# Antibody Fv design against ThiS

The target is the bacterial thiamine biosynthesis protein ThiS.

Target sequence: MHVIVNGTCHEFDTNTNLQQLLEWLKIAKGRIAIELNGEIVPKSQFYQQQLNSGDKIEIVQAIGGG

Starting Fv, numbered sequentially along each chain: VH: EVQLVESGGGLVQPGGSLRLSCAASGFTDSDYIINWVRQAPGKGLEWVGQIRVYDPPGTTHYAESVKGRFTISRDDSKNSLYLQMNSLKTEDTAVYYCARGEMWDDDSDYWGQGTTVTVSS VL: DIVMTQTPLSLSVTPGQPASISCKSSQSLQNFLGIDQLNWVLQKPGQSPQRLIYEGSKRASGVPDRFSGSGSGTDFTLKISRVEAEDVGVYYCMQDYDPYTFGQGTKLEIK

All structures and binding outcomes here are computed rather than measured.

## Light-chain F32T, Q37E and Y97Q

Compared with the starting baseline, light-chain F32T, Q37E and Y97Q produce far looser predicted binding. In the baseline, F32 lies against target V5, N6, L25 and I27, Y97 rests on target K26, and Q37 grazes target K26 and K29. Replacing both rings with polar side chains may cost nonpolar contact, but the candidate has no reliable pose to confirm this.

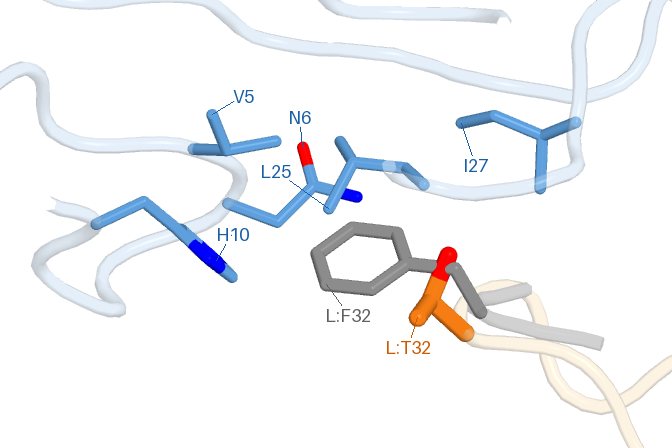
Light-chain F32T near target V5, N6, L25 and I27, with the old side chain gray, the new one orange and target residues blue. In every panel, a dashed line is a polar contact in that particular model; a bond that most other predictions lack is treated as absent in the text.

## Light-chain E55H, D96E and D98Y

With light-chain E55H, D96E and D98Y, the Fv is predicted to bind less readily. In the baseline, D98 forms a salt bridge with target K26, D96 makes a backbone hydrogen bond to target K29, and E55 brushes target Q61. Losing negative charge near these lysines is a plausible cost, although the candidate's placement is uncertain.

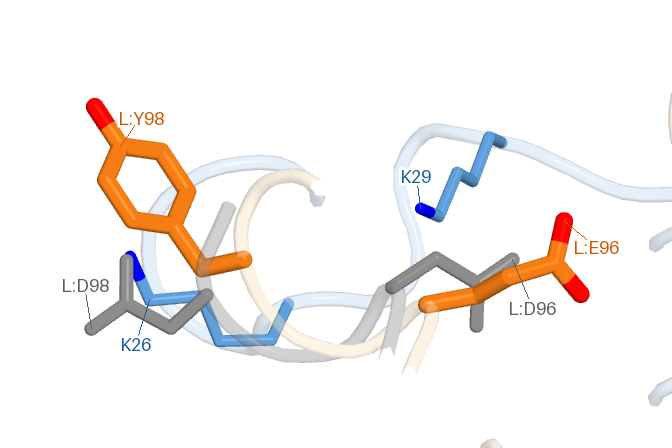
Light-chain D96E and D98Y with target K26 and K29.

## Heavy-chain P56G and W104F

Heavy-chain P56G and W104F leave predicted binding essentially unaltered. Glycine gives up a faint contact with target Y47. Tryptophan lies against target G30, R31 and K43, while phenylalanine keeps only K43. A smaller aromatic ring appears tolerable in this setting, but neither mutation is kept.

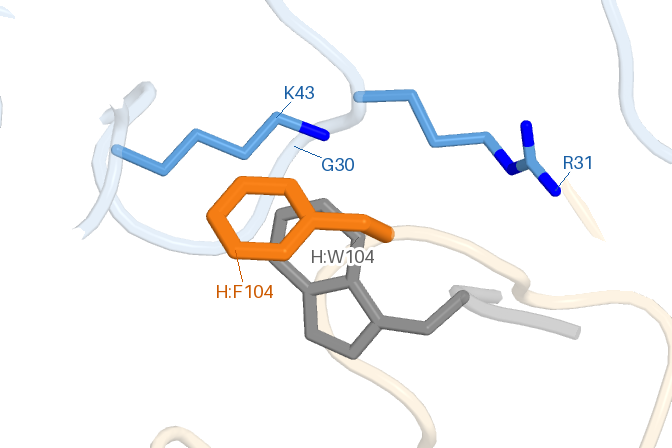
Heavy-chain W104F with target G30, R31 and K43.

## Heavy-chain P57V

The heavy-chain P57V candidate is modelled as about as effective a binder as the baseline. Neither proline nor valine holds a steady contact with the target, which fits the outcome. The baseline stands.

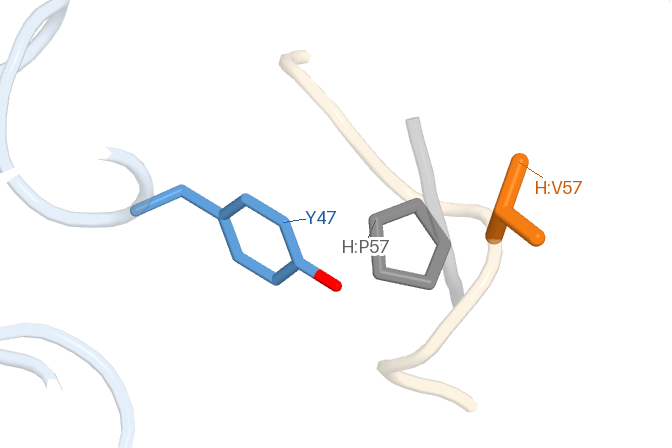
Heavy-chain P57V with target Y47.

## Heavy-chain G101S

Heavy-chain G101S produces tighter predicted binding and becomes the baseline. Neither glycine nor serine steadily touches ThiS, but the surrounding CDR-H3 loop gains contacts. Heavy-chain M103 forms a backbone-to-backbone hydrogen bond with target G30, heavy-chain W104 reaches target A28, and heavy-chain D106 settles against target G30. Serine is less flexible than glycine, so it may favor a loop shape that fits this stretch of the target.

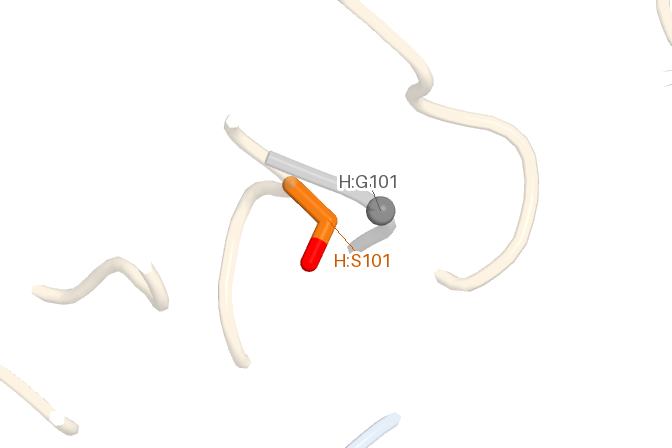
Heavy-chain G101S, with no target residue close enough to draw.

## Heavy-chain D55G and M103I, light-chain F32I

With heavy-chain D55G and M103I and light-chain F32I, the Fv is expected to bind much as before, so the baseline stays. Heavy-chain position 55 skims target Y47 either way. Heavy-chain I103 preserves methionine's contact with target K29 and the backbone bond to target G30. Light-chain I32 keeps target I27 but gives up target V5, N6, H10 and L25, suggesting that the ring's wider reach is dispensable.

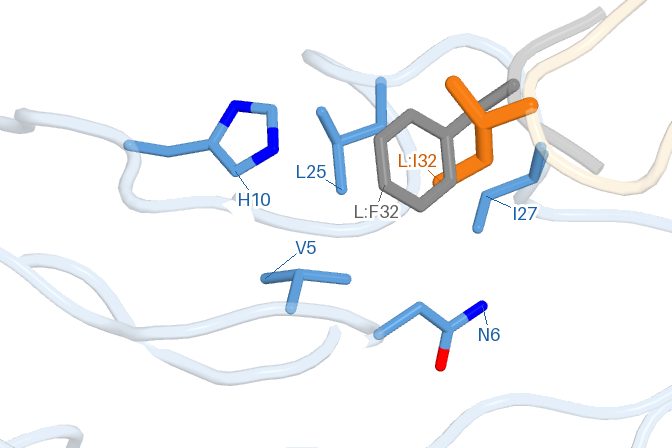
Light-chain F32I with target V5, N6, H10, L25 and I27.

## Heavy-chain W104I, light-chain I35K and K58H

What heavy-chain W104I and light-chain I35K and K58H produce is weaker predicted binding. Heavy-chain W104 sits among target A28, K29, I32, K43 and F46, whereas isoleucine only grazes target R31. Light-chain K35 still meets target Q61, while light-chain H58 loses a marginal contact with it. The pose shifts and the backbone bond to target G30 disappears. Removing the broad ring is a likely cause, though it is not isolated.

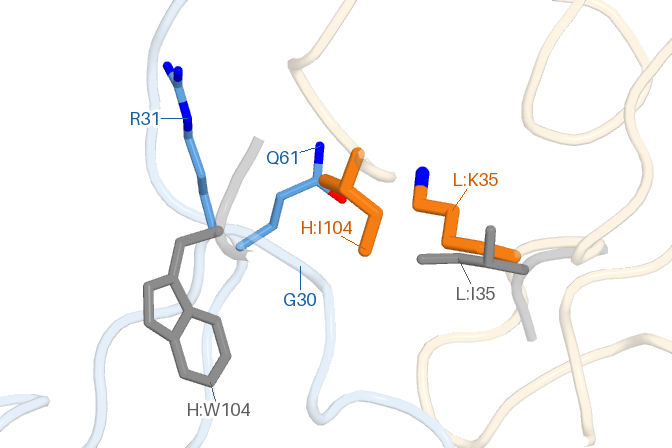
Heavy-chain W104I and light-chain I35K with target G30, R31 and Q61, the old binder laid onto the new pose.

## Heavy-chain M103K

The heavy-chain M103K candidate is predicted to be a far weaker binder. Methionine lies along target K29 and bonds through its backbone to target G30, and lysine does neither. Heavy-chain W104 also loses target A28 and F46, and heavy-chain D105 loses its salt bridge with target R31. A positive charge near target K29 and R31 probably unsettles the loop, whereas the uncharged isoleucine tried earlier keeps this position's contacts.

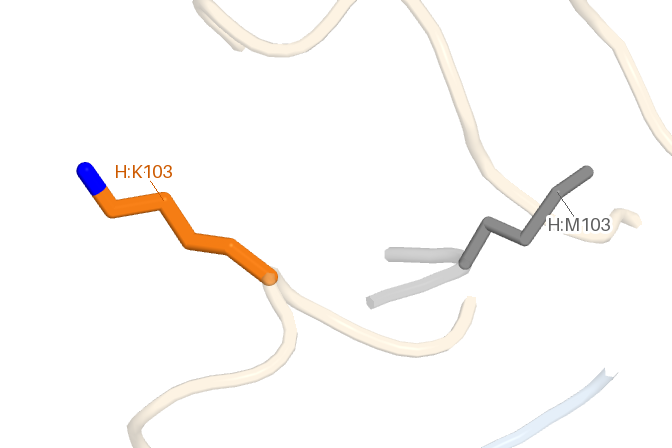
Heavy-chain M103K, with the old binder laid onto the new pose and no target residue close enough to draw.

## Heavy-chain D109E, light-chain F32I

Against the baseline, heavy-chain D109E and light-chain F32I produce tighter computed binding, and both are carried forward. Neither acid at heavy-chain position 109 makes steady contact with ThiS. Light-chain I32 narrows phenylalanine's footprint to target L25 and I27, suitable partners for an aliphatic side chain. The contacts do not explain the gain, and F32I also appears in an earlier neutral candidate, so neither mutation takes sole credit.

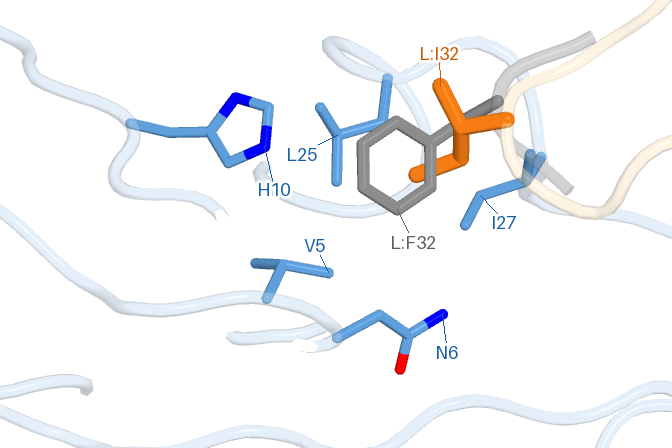
Light-chain F32I beside target V5, N6, H10, L25 and I27.

## Heavy-chain Y54F, light-chain L33S and D96Y

Carrying heavy-chain Y54F and light-chain L33S and D96Y, the Fv is predicted to bind far less readily. Heavy-chain F54 retains target Q19 and Y47. Light-chain S33 leaves the hydrophobic target I27 and I59 for target Q61, and light-chain Y96 loses the backbone hydrogen bond to target K29. These light-chain losses seem the likelier cause, and a new salt bridge from heavy-chain D106 to target K29 does not rescue the candidate.

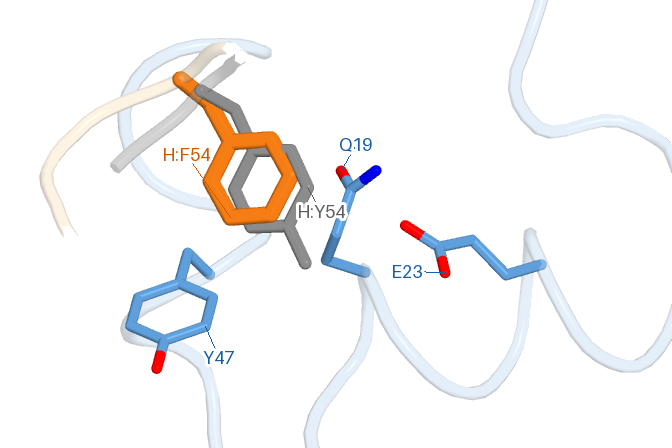
Heavy-chain Y54F with target Q19, E23 and Y47.

## Heavy-chain D55G and D106P, light-chain Q37L

Heavy-chain D55G and D106P with light-chain Q37L result in weaker modelled binding. Glycine loosens the contact with target Y47, while proline adds target R31 to the existing G30 contact. Leucine brushes target K26 instead of K29. Elsewhere, light-chain I32 loses target L25 and light-chain E55 loses a hydrogen bond to target Q61. The cost cannot be assigned to one mutation.

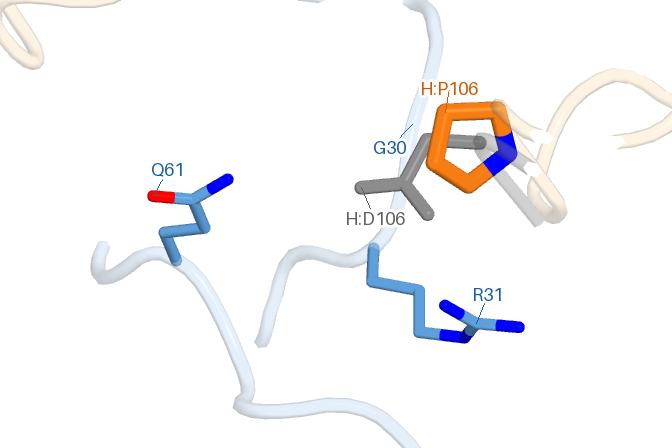
Heavy-chain D106P with target G30, R31 and Q61.

## Light-chain K58H, D96Y and D98Q

The candidate with light-chain K58H, D96Y and D98Q is expected to be a weaker binder. Q98 still touches target K26, but a hydrogen bond replaces the salt bridge. Y96 rests on target K29 without the backbone hydrogen bond, and H58 loses a slight contact with target Q61. As with the earlier mutations at these aspartates, the result suggests that the target's lysines favor the original acidic pair.

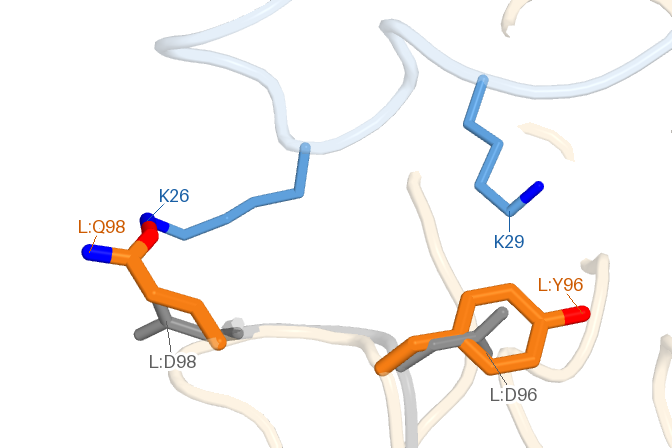
Light-chain D98Q and D96Y with target K26 and K29.

## Light-chain L33F and I35V

Relative to the baseline, light-chain L33F and I35V produce far looser predicted binding. F33 meets target I27 and I59 just as leucine does, while the shorter V35 scarcely reaches target Q61. Light-chain I32 loses target L25, light-chain E55 loses its bond to target Q61, and heavy-chain W104 loses target Q19. The bulkier ring may fit poorly, but the contacts do not account for the size of the drop.

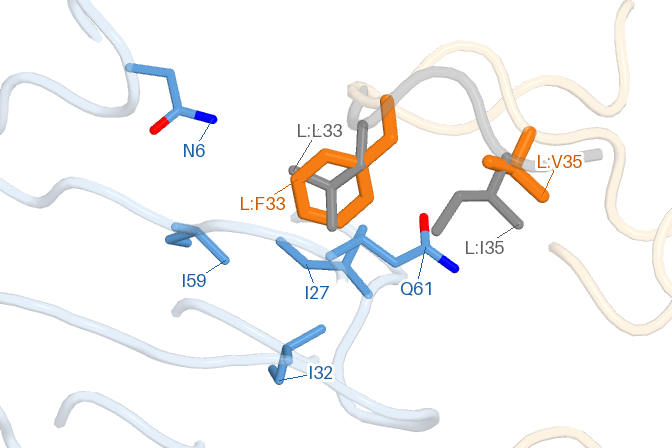
Light-chain L33F and I35V with target N6, I27, I32, I59 and Q61.

## Heavy-chain D55G, P57V and D106P

With heavy-chain D55G, P57V and D106P, the Fv is predicted to bind more readily, and this candidate becomes the baseline. G55 releases target Y47 and V57 takes it up, offering the ring a nonpolar surface. P106 extends from target G30 to R31. Heavy-chain Y54 moves from target Y47 to E23, and light-chain L33 gains target V60.

P57V alone is neutral on the starting design, and the other two mutations fare worse alongside light-chain Q37L. The benefit may therefore depend on the combination, or on retaining light-chain Q37.

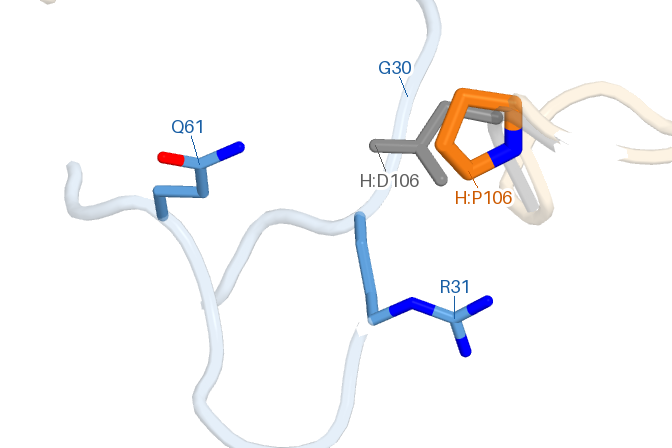
Heavy-chain D106P beside target G30, R31 and Q61.

## Light-chain I35V and K58N

Light-chain I35V and K58N leave computed binding about the same and are not kept. V35 maintains contact with target Q61, while N58 drops lysine's faint touch on it. Several heavy-chain contacts also rearrange. Tolerance of valine here points toward light-chain L33F as the problem in the earlier pair, although the baseline differs.

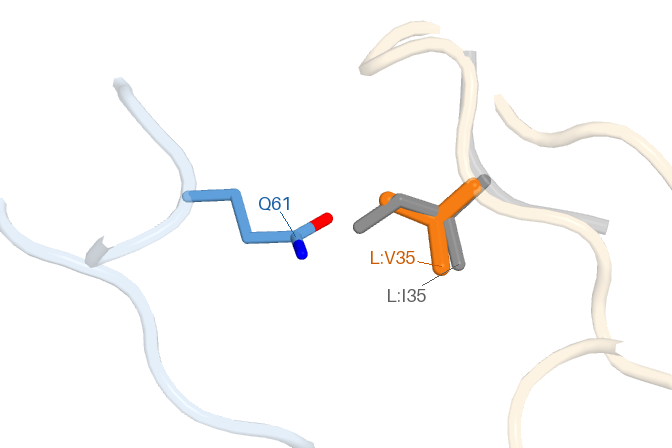
Light-chain I35V with target Q61.

## Heavy-chain W104H and P106Y

The candidate with heavy-chain W104H and P106Y is modelled as a far weaker binder. H104 keeps target K43 and F46 but loses target A28, K29 and I32. Y106 covers target K29 and G30 instead of G30 and R31, and heavy-chain R52 loses its hydrogen bond to the backbone of target A28. Both the smaller, more polar histidine and the loss of proline's rigidity could contribute.

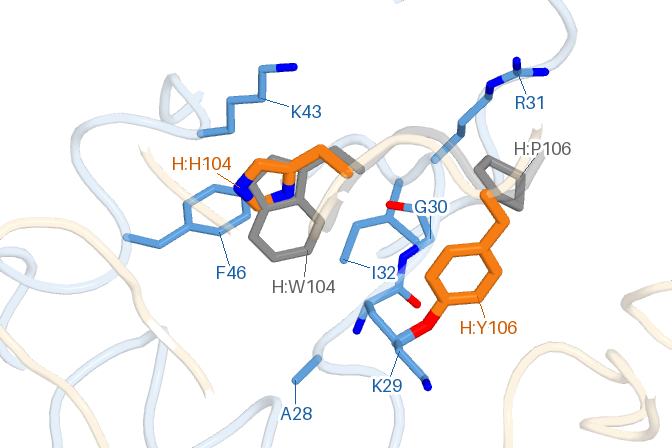
Heavy-chain W104H and P106Y with target A28 through I32, K43 and F46.

## Heavy-chain P56M

Heavy-chain P56M produces looser predicted binding than the baseline. Proline rests against target Y47, whereas methionine finds no steady partner. New contacts from heavy-chain Y54 to target Q19 and heavy-chain M103 to target K29 do not compensate. Proline's ring probably suits the tyrosine in this pose, while the earlier tolerance of glycine comes from a baseline where that contact is only marginal.

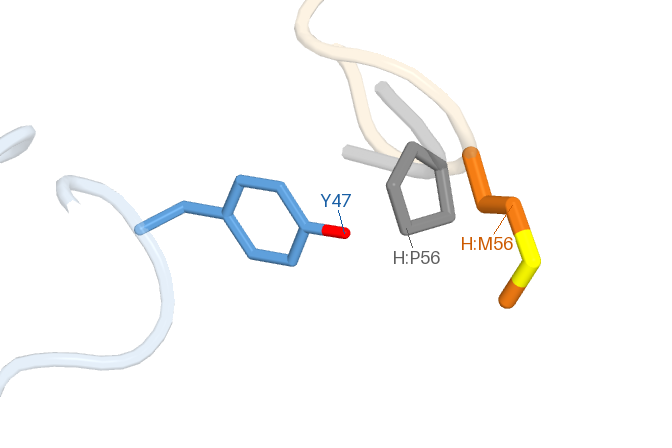
Heavy-chain P56M with target Y47.

## The resulting design

The best design carries heavy-chain D55G, P57V, G101S, D106P and D109E, plus light-chain F32I. Its predicted binding is far better than that of the starting Fv, and its interface is modelled with confidence.

Final sequence: VH: EVQLVESGGGLVQPGGSLRLSCAASGFTDSDYIINWVRQAPGKGLEWVGQIRVYGPVGTTHYAESVKGRFTISRDDSKNSLYLQMNSLKTEDTAVYYCARSEMWDPDSEYWGQGTTVTVSS VL: DIVMTQTPLSLSVTPGQPASISCKSSQSLQNILGIDQLNWVLQKPGQSPQRLIYEGSKRASGVPDRFSGSGSGTDFTLKISRVEAEDVGVYYCMQDYDPYTFGQGTKLEIK

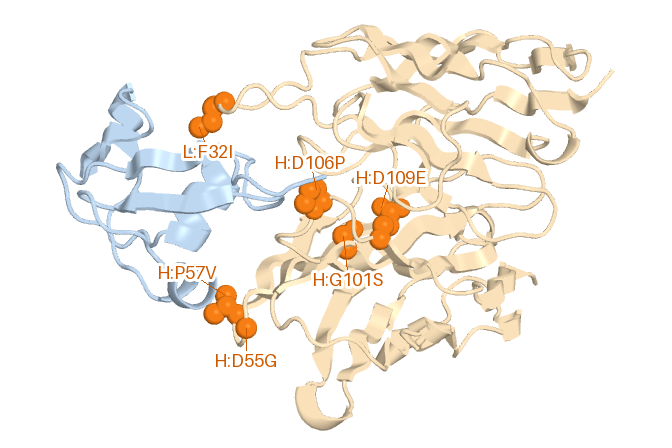
The final complex, with the target pale blue, the binder pale orange and side chains that differ from the start as orange spheres.

## What ThiS wants from a binder

The predictions favor a CDR-H3 fitted closely to target A28 through I32. On the heavy chain, that means an uncharged residue at 103 with its backbone bonded to target G30, and a large aromatic at 104 that also reaches target K43 and F46. Heavy-chain D105 pairs with target R31, heavy-chain P106 lies against target G30 and R31, and heavy-chain S101 appears to help indirectly. In CDR-H2, heavy-chain R52 and Y54 offer hydrogen bonds to target A28 and E23, respectively, while the compact, nonpolar heavy-chain P56 and V57 cover target Y47.

On the light chain, the predictions favor aliphatic residues at 32, 33 and 35 against target I27 and I59 through Q61. They also favor light-chain D96 and D98 opposite target K29 and K26, with light-chain Y97 lying against K26.

The clearest things to avoid are lysine at heavy-chain 103 and methionine at heavy-chain 56, each tested alone. Combined mutations also argue, less directly, against isoleucine or histidine at heavy-chain 104, serine or phenylalanine at light-chain 33, and removing the light-chain acids that face the target's lysines.